Here is the target, a plant O-methyltransferase dimerisation domain-containing protein from Agaricineae: MSARSQVESLLAIIKEAAFKALDEYEKAGKPTPTLDSLDTHPLDIAEDKLQLKKVISKLEGACEQLCTTLAPPSHTIMNRAQEFGWACLRVAVQQKIADVLAKHPEGLHVDVLSEKVKIHPMKLGSILRVLAAKHCFREVSPDVFTNNRLSPSAKRLT

And here is the starting design, a 69-residue minibinder: SPSGFLDFDKMREGLSPEDRERSDRIFDRIMASLDDEDPADFARWFRDLRAYSRVFAENLPDVMAALYS

Predicted structure:
Amino acid sequence: MSARSQVESLLAIIKEAAFKALDEYEKAGKPTPTLDSLDTHPLDIAEDKLQLKKVISKLEGACEQLCTTLAPPSHTIMNRAQEFGWACLRVAVQQKIADVLAKHPEGLHVDVLSEKVKIHPMKLGSILRVLAAKHCFREVSPDVFTNNRLSPSAKRLT
Amino acid sequence: SPSGFLDFDKMREGLSPEDRERSDRIFDRIMASLDDEDPADFARWFRDLRAYSRVFAENLPDVMAALYS
């Protein structure tokens, strides 16, 4: 199979899986949330999400394969060698950053947030920018961070 | 119920006892200096962030198996 044919096959899988995911959200009675949504969708708390989980797993695999197929090996290796993510996420969970930001939908500057979560402002900014690059938390303006759809999950295991 | 991505206690159980003890020591250092202003600490602190994350990345299959067990 040619590289172009492989990409076309992956795009077809991605398209089908993406629209099936939208269908699952709509079956639960509300439109699919965006990354900026802070509202809880009924499906977020549903006990039975088997079909959504299966579709998301397929989507994730196809998206990852597409990116790995097209990126030069050095790019992919550097992304996997960027190893701060696990530590940054665990610090955010332990210091309850998402809980603090939930009280401030407009966001907080790192200087204010640092006092609340007991992390030096430069370290805090570094942690949050690593996470925001992976779409966990959002930098709404320089050094001002908010929750997004993903970041509230960072508090459920404390 | 969702236990997934954020269950560090479960993920830690996928590490060998030696790697678990090592990663625990590294994370304790990370947490102990969160508000330290010493410039020498910043370089050491970022090195510890990387070292902690590497233990999980180097054992990813076992970490993920433990998470989903």
């Amino acid at each position: 199979m040619s590289a172009r044919s492989q990409v076309e096959s992956l795009l077809a899988i991605i398209k089908e899986a993406a629209f099936k995911a939208l269908d699952e959200y709509e079956k639960a009675g509300k439109p699919t949330p965006t990354l900026d949504s802070l509202d809880t969708h009924p499906l977020d708390i549903a006990e039975d999400k088997l079909q959504l989980k299966k579709v998301i797993s397929k989507l994730e695999g196809a998206c990852e394969q597409l990116c790995t197929t097209l990126a030069p090996p050095s790019h992919t290796i550097m992304n996997r060698a960027q190893e701060f993510g696990w530590a940054c996420l665990r610090v955010a969970v332990q210091q309850k950053i998402a809980d603090v930001l939930a009280k401030h939908p407009e966001g907080l500057h790192v200087d204010v947030l640092s006092e609340k979560v007991k992390i030096h402002p430069m370290k805090l900014g570094s942690i949050l920018r690593v996470l925001a690059a992976k779409h966990c938390f959002r930098e709404v303006s320089p050094d001002v961070f908010t929750n997004n759809r993903l970041s509230p999950s960072a508090k459920r295991l404390t | 119920s969702p236990s997934g991505f954020l269950d560090f206690d479960k993920m830690r159980e996928g590490l060998s006892p030696e790697d678990r003890e090592r990663s625990d020591r590294i994370f304790d250092r990370i947490m102990a200096s969160l508000d330290d202003e010493d410039p020498a600490d910043f370089a050491r602190w970022f090195r510890d962030l990387r070292a902690y994350s590497r233990v999980f990345a180097e054992n990813l299959p076992d970490v993920m198996a433990a998470l989903y067990s």

The site lay mostly on the target's helices. One stretch ran from F84 through W86 and R90 to Q95, another included H120, K123 and I127, and a third lay near the end of the chain, around S153. The binder met these with three helices, its N-terminal loop and the loop between its second and third helices. Each variant was made from the best design so far, which we will call the baseline. All the structures and outcomes here were computed, by predicting each complex and scoring its interface, and none was measured.

## F56E

We began in the binder's third helix with F56E, which replaced a ring resting against the target's W86. The variant was far inferior by the score and was dropped. No reliable pose emerged, probably because a charged carboxylate is a poor partner for the broad, nonpolar face of a tryptophan.

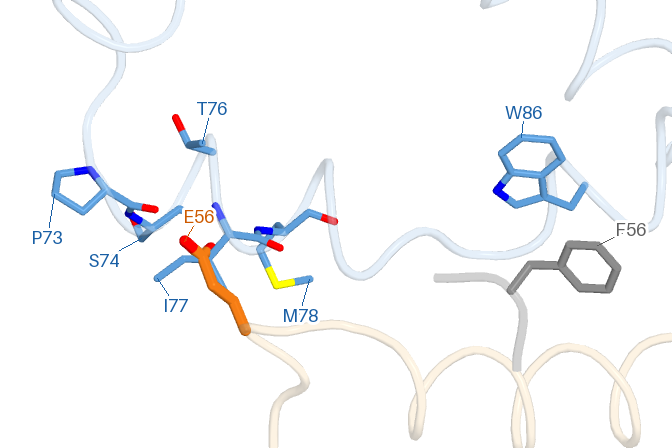
F56E superimposed on the earlier pose near the target's W86, I77 and M78, with the old side chain gray, the new one orange and target residues blue. In every panel, a dashed line is a polar contact in that particular model; the text follows the consensus of the predictions, so the two can differ.

## F5P and F27D

F5P altered an N-terminal loop residue with no consistent target contact, while F27D, in the second helix, removed a ring lying against the target's R90, V91 and Q94. The score was essentially level, so the baseline stayed. P5 settled against the target's K155 and L157, D27 formed a salt bridge with R90, and the binder's M31 and L34 reached V91. These gains may have offset the missing ring.

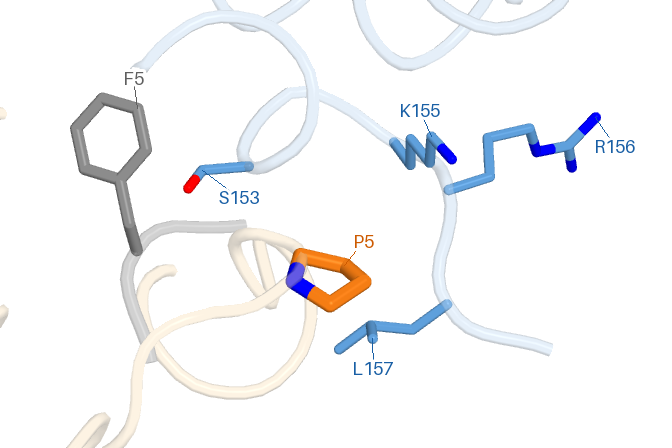
F5P beside the target's S153, K155, R156 and L157.

## F27Y

F27Y added a hydroxyl to that same ring over the target's R90, V91 and Q94. The score could hardly separate it from the baseline, and it was not kept. Y27 retained only the R90 contact, and the binder's R54 paired with the target's E83. Position 27 appeared fairly tolerant.

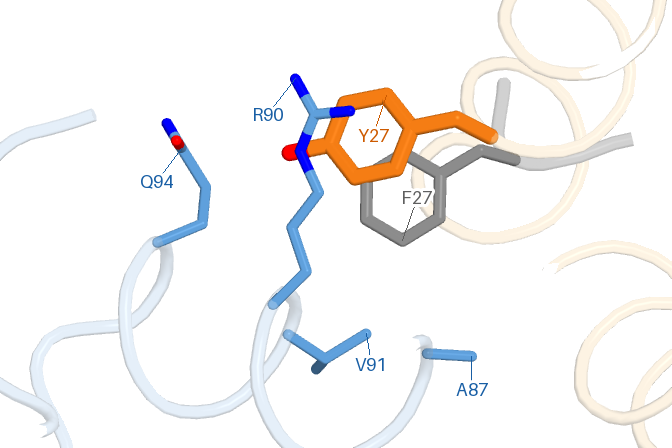
F27Y with the target's A87, R90, V91 and Q94.

## Y52S

In the third helix, Y52 lay against the target's W86, A87 and R90 and hydrogen-bonded to R90. Y52S kept a hydroxyl but removed the ring. By the score this was far inferior, and it was discarded. The prediction could not place the binder with confidence, suggesting that serine was too small to fill the space.

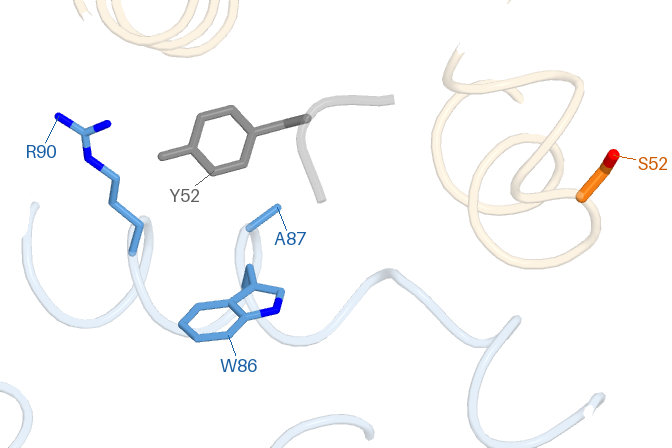
Y52S superimposed on the earlier pose, with the target's W86, A87 and R90.

## R12D and W45M

R12D reversed a first-helix charge that only grazed the target's R90, and W45M replaced a third-helix ring lying on the target's K123 and I127. Together they left the score about unchanged, and neither was retained. D12 made a salt bridge with R90, while M45 held K123 but lost I127. A gain may have balanced a loss.

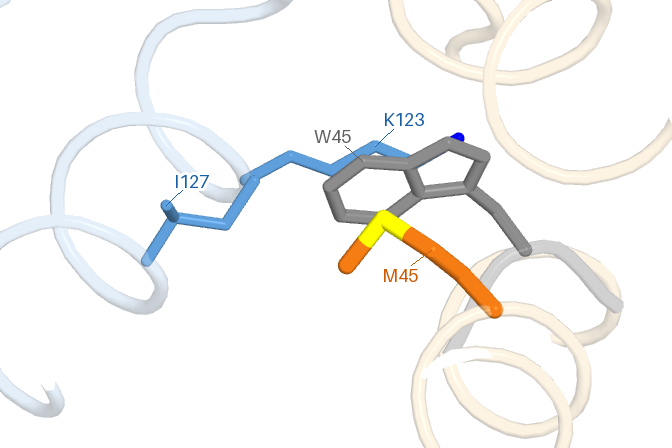
W45M next to the target's K123 and I127.

## Y52F

Y52F took away only the hydroxyl from the tyrosine that touched the target's W86, A87 and R90 and hydrogen-bonded to R90. This variant was superior by the score and became the baseline. F52 kept all that packing without the hydrogen bond, and the binder's G4 and F5 gained contacts with the target's S153 and K155, respectively. Set beside the serine result, this suggests that the ring mattered and the hydroxyl was dispensable, perhaps even costly to bury.

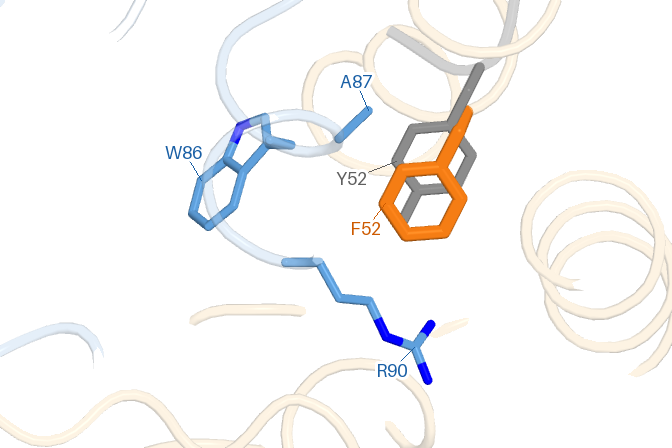
Y52F against the target's W86, A87 and R90.

## W45F and L49K

Both changes fell in the third helix. W45F shrank the ring on the target's K123 and I127, and L49K put a charge where leucine had touched the target's F84 and A87. The pair proved far inferior by the score and was abandoned, with no trustworthy pose. Lysine on a nonpolar patch is the likelier cause, since position 45 had accepted methionine, but neither change was tested alone.

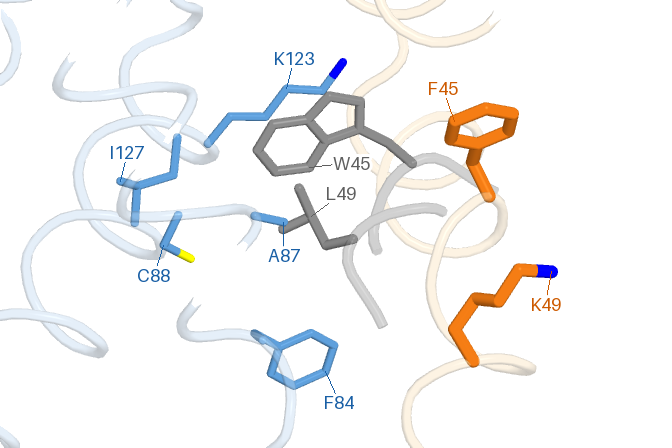
L49K and W45F superimposed on the earlier pose, with the target's F84, A87, C88, K123 and I127.

## P2L and L34N

P2L changed an N-terminal residue that just brushed the target's L157. L34N changed a leucine in the loop after the second helix, which nestled against the target's Q95 and I119 and shared a backbone hydrogen bond with H120. The result was inferior by the score and was set aside. L2 found no stable partner, and N34 lost the leucine's contacts, merely skimming the target's K123. Since P2 had touched so little, the loss of a nonpolar loop anchor seems the more likely explanation.

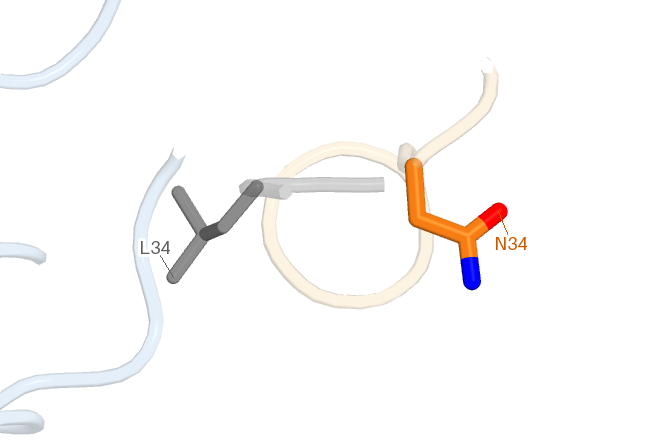
L34N, with no target residue near enough to be drawn.

## E37P

Further along that loop, E37P replaced a glutamate resting on the target's H120. It made no real difference to the score, and the baseline stood. P37 scarcely reached H120, so the glutamate's contact had probably contributed little.

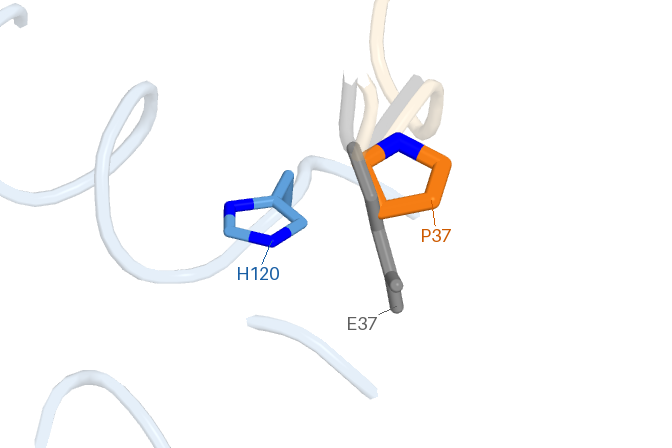
E37P near the target's H120.

## F5L and A57V

F5L replaced a loop ring that by now lay on the target's K155 and L157, and A57V enlarged a third-helix residue at the edge of the target's W86. The score rated this variant inferior, and we kept neither change. L5 touched the target's S153 instead, V57 met Q82, and the binder's V63 reached W86. Lost loop packing or the branched valine could be responsible, but the contacts do not settle which.

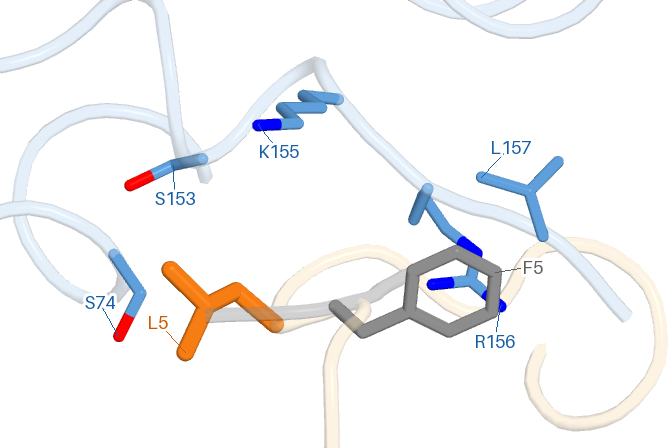
F5L among the target's S153, K155, R156 and L157.

## F56W and A57S

F56W enlarged the ring lying on the target's W86, and A57S added a hydroxyl to the alanine that lightly touched it. Superior by the score, this pair went into the baseline. W56 still packed against W86, and S57 now hydrogen-bonded to it. A tryptophan offers both a flat face and an NH group, so a broad ring beside a small polar residue plausibly suited it, though the credit belongs to the pair.

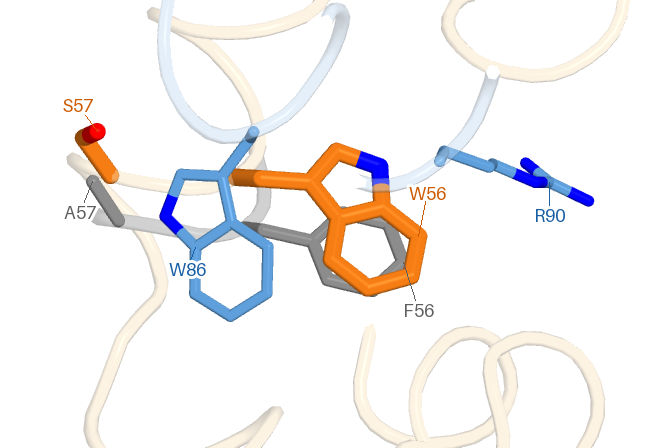
F56W and A57S with the target's W86 and R90.

## F8L

In the first helix, F8 touched the target's W86, L89, R90 and V93. F8L kept the position nonpolar but made it smaller. It came out inferior by the score and was not adopted. L8 no longer reached W86, and the binder's L6 lost the target's L89, although D9 gained a salt bridge with R90. Leucine was apparently too short to span this patch.

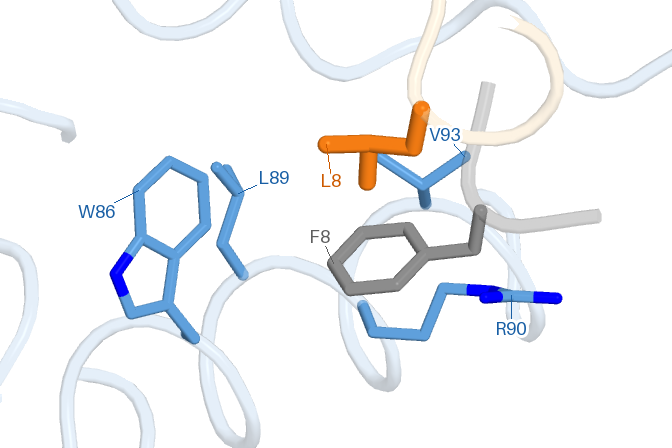
F8L with the target's W86, L89, R90 and V93.

## F5W and L6R

Back in the N-terminal loop, F5W enlarged a residue now only glancing off the target's S153 and K155. L6R replaced a leucine that lay on the target's L89 and made a backbone hydrogen bond with S153. This combination was inferior by the score, so the baseline remained. W5 took over the L89 contact, while R6 lost both interactions and only brushed the target's R156. Arginine may have been ill suited to a nonpolar spot with basic neighbours, though it was not tested alone.

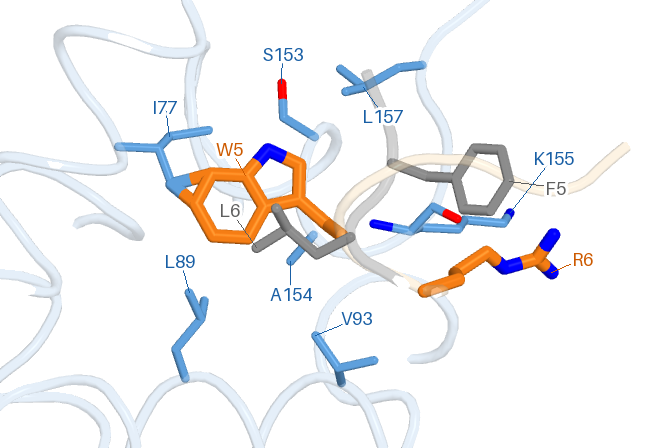
F5W and L6R near the target's L89, S153, A154, K155 and L157.

## R44Q

R44Q removed a third-helix charge that had no lasting contact with the target. The score barely moved, and the change was left behind. Q44 made no regular contact either, as expected for a position outside the interface.

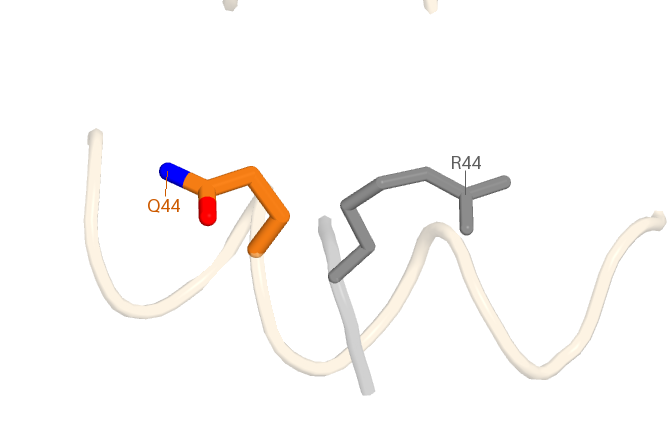
R44Q, with no target residue within drawing distance.

## V63N

Late in the third helix, V63N put a polar group in place of a valine at the fringe of the target's W86. The variant scored on a par with the baseline, which was retained. N63 lost that faint contact, which had apparently counted for little.

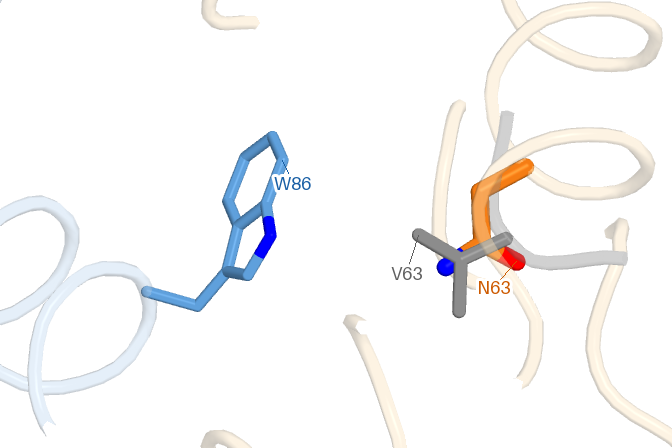
V63N near the target's W86.

## E37M

E37M returned to the loop glutamate that had rested on the target's H120. By the score it was superior, and it was carried forward. M37 lay across the target's H120, M122 and K123, while the binder's F42 gave up H120 and M122. Nearby, the binder's L34 reached V91, D35 met K118, and the backbone of D36 hydrogen-bonded to K123. A long, flexible, nonpolar side chain probably covered this surface better than glutamate or the compact proline.

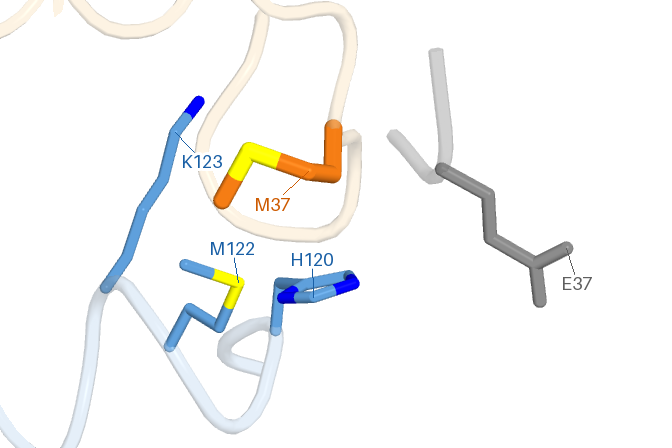
E37M with the target's H120, M122 and K123.

## D41N

In the third helix, D41 formed a salt bridge with the target's K123. D41N kept its shape and removed its charge. The variant was inferior by the score and was dropped. N41 still hydrogen-bonded to K123, which suggests that the charge itself had been useful.

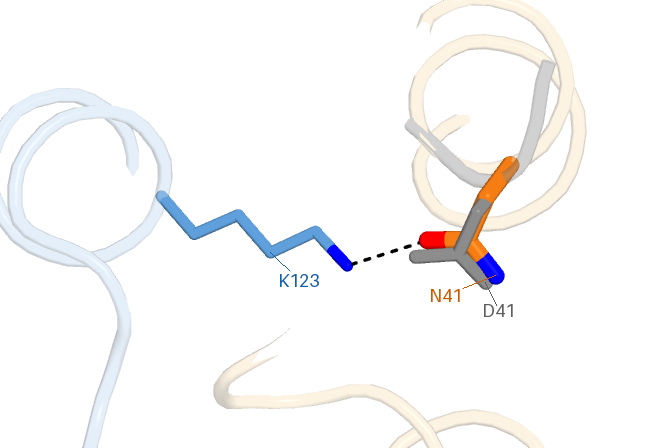
D41N beside the target's K123.

## L60H

L60H put a polar ring in place of a third-helix leucine lying against the target's W86. The score placed it far below the baseline, and it was discarded. H60 had no dependable contact, and the pose shifted. The binder's L6 lost the target's L89, M31 lost Q94 and Q95, and R12 came close to the like-charged R90. Nonpolar cover on W86 had probably helped hold the whole binder in register.

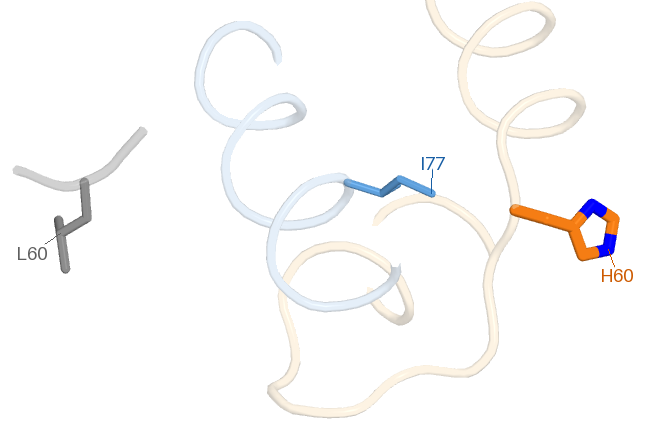
L60H, with the old binder superimposed on the new pose, near the target's I77.

## The resulting design

The best design carried Y52F, F56W, A57S and E37M. It was far superior to the start by the score, and its interface was predicted with confidence. Its sequence was: SPSGFLDFDKMREGLSPEDRERSDRIFDRIMASLDDMDPADFARWFRDLRAFSRVWSENLPDVMAALYS

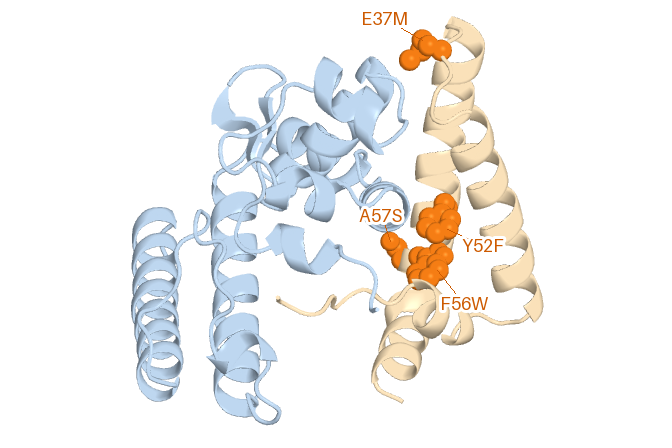
The whole final complex, with the target pale blue, the binder pale orange and the side chains that differ from the start as orange spheres.

So what did this target want? Above all, the predictions favored nonpolar cover around its W86: binder rings at 8, 52 and 56 and leucine at 60, with a hydrogen-bonding serine at 57 arriving alongside W56. They also appeared to favor leucines at 49, 34 and 6, facing the target's F84, I119 and L89 respectively, although that evidence came from paired changes. Around the target's H120 and K123, they favored methionine at binder position 37 and a negative charge at 41.

Binder positions 27, 44 and 63 tolerated the substitutions tried. What the predictions argued against was shrinking the rings at 8 and 52, neutralizing D41, or putting charged or polar side chains in place of the nonpolar ones that packed firmly against the target's W86.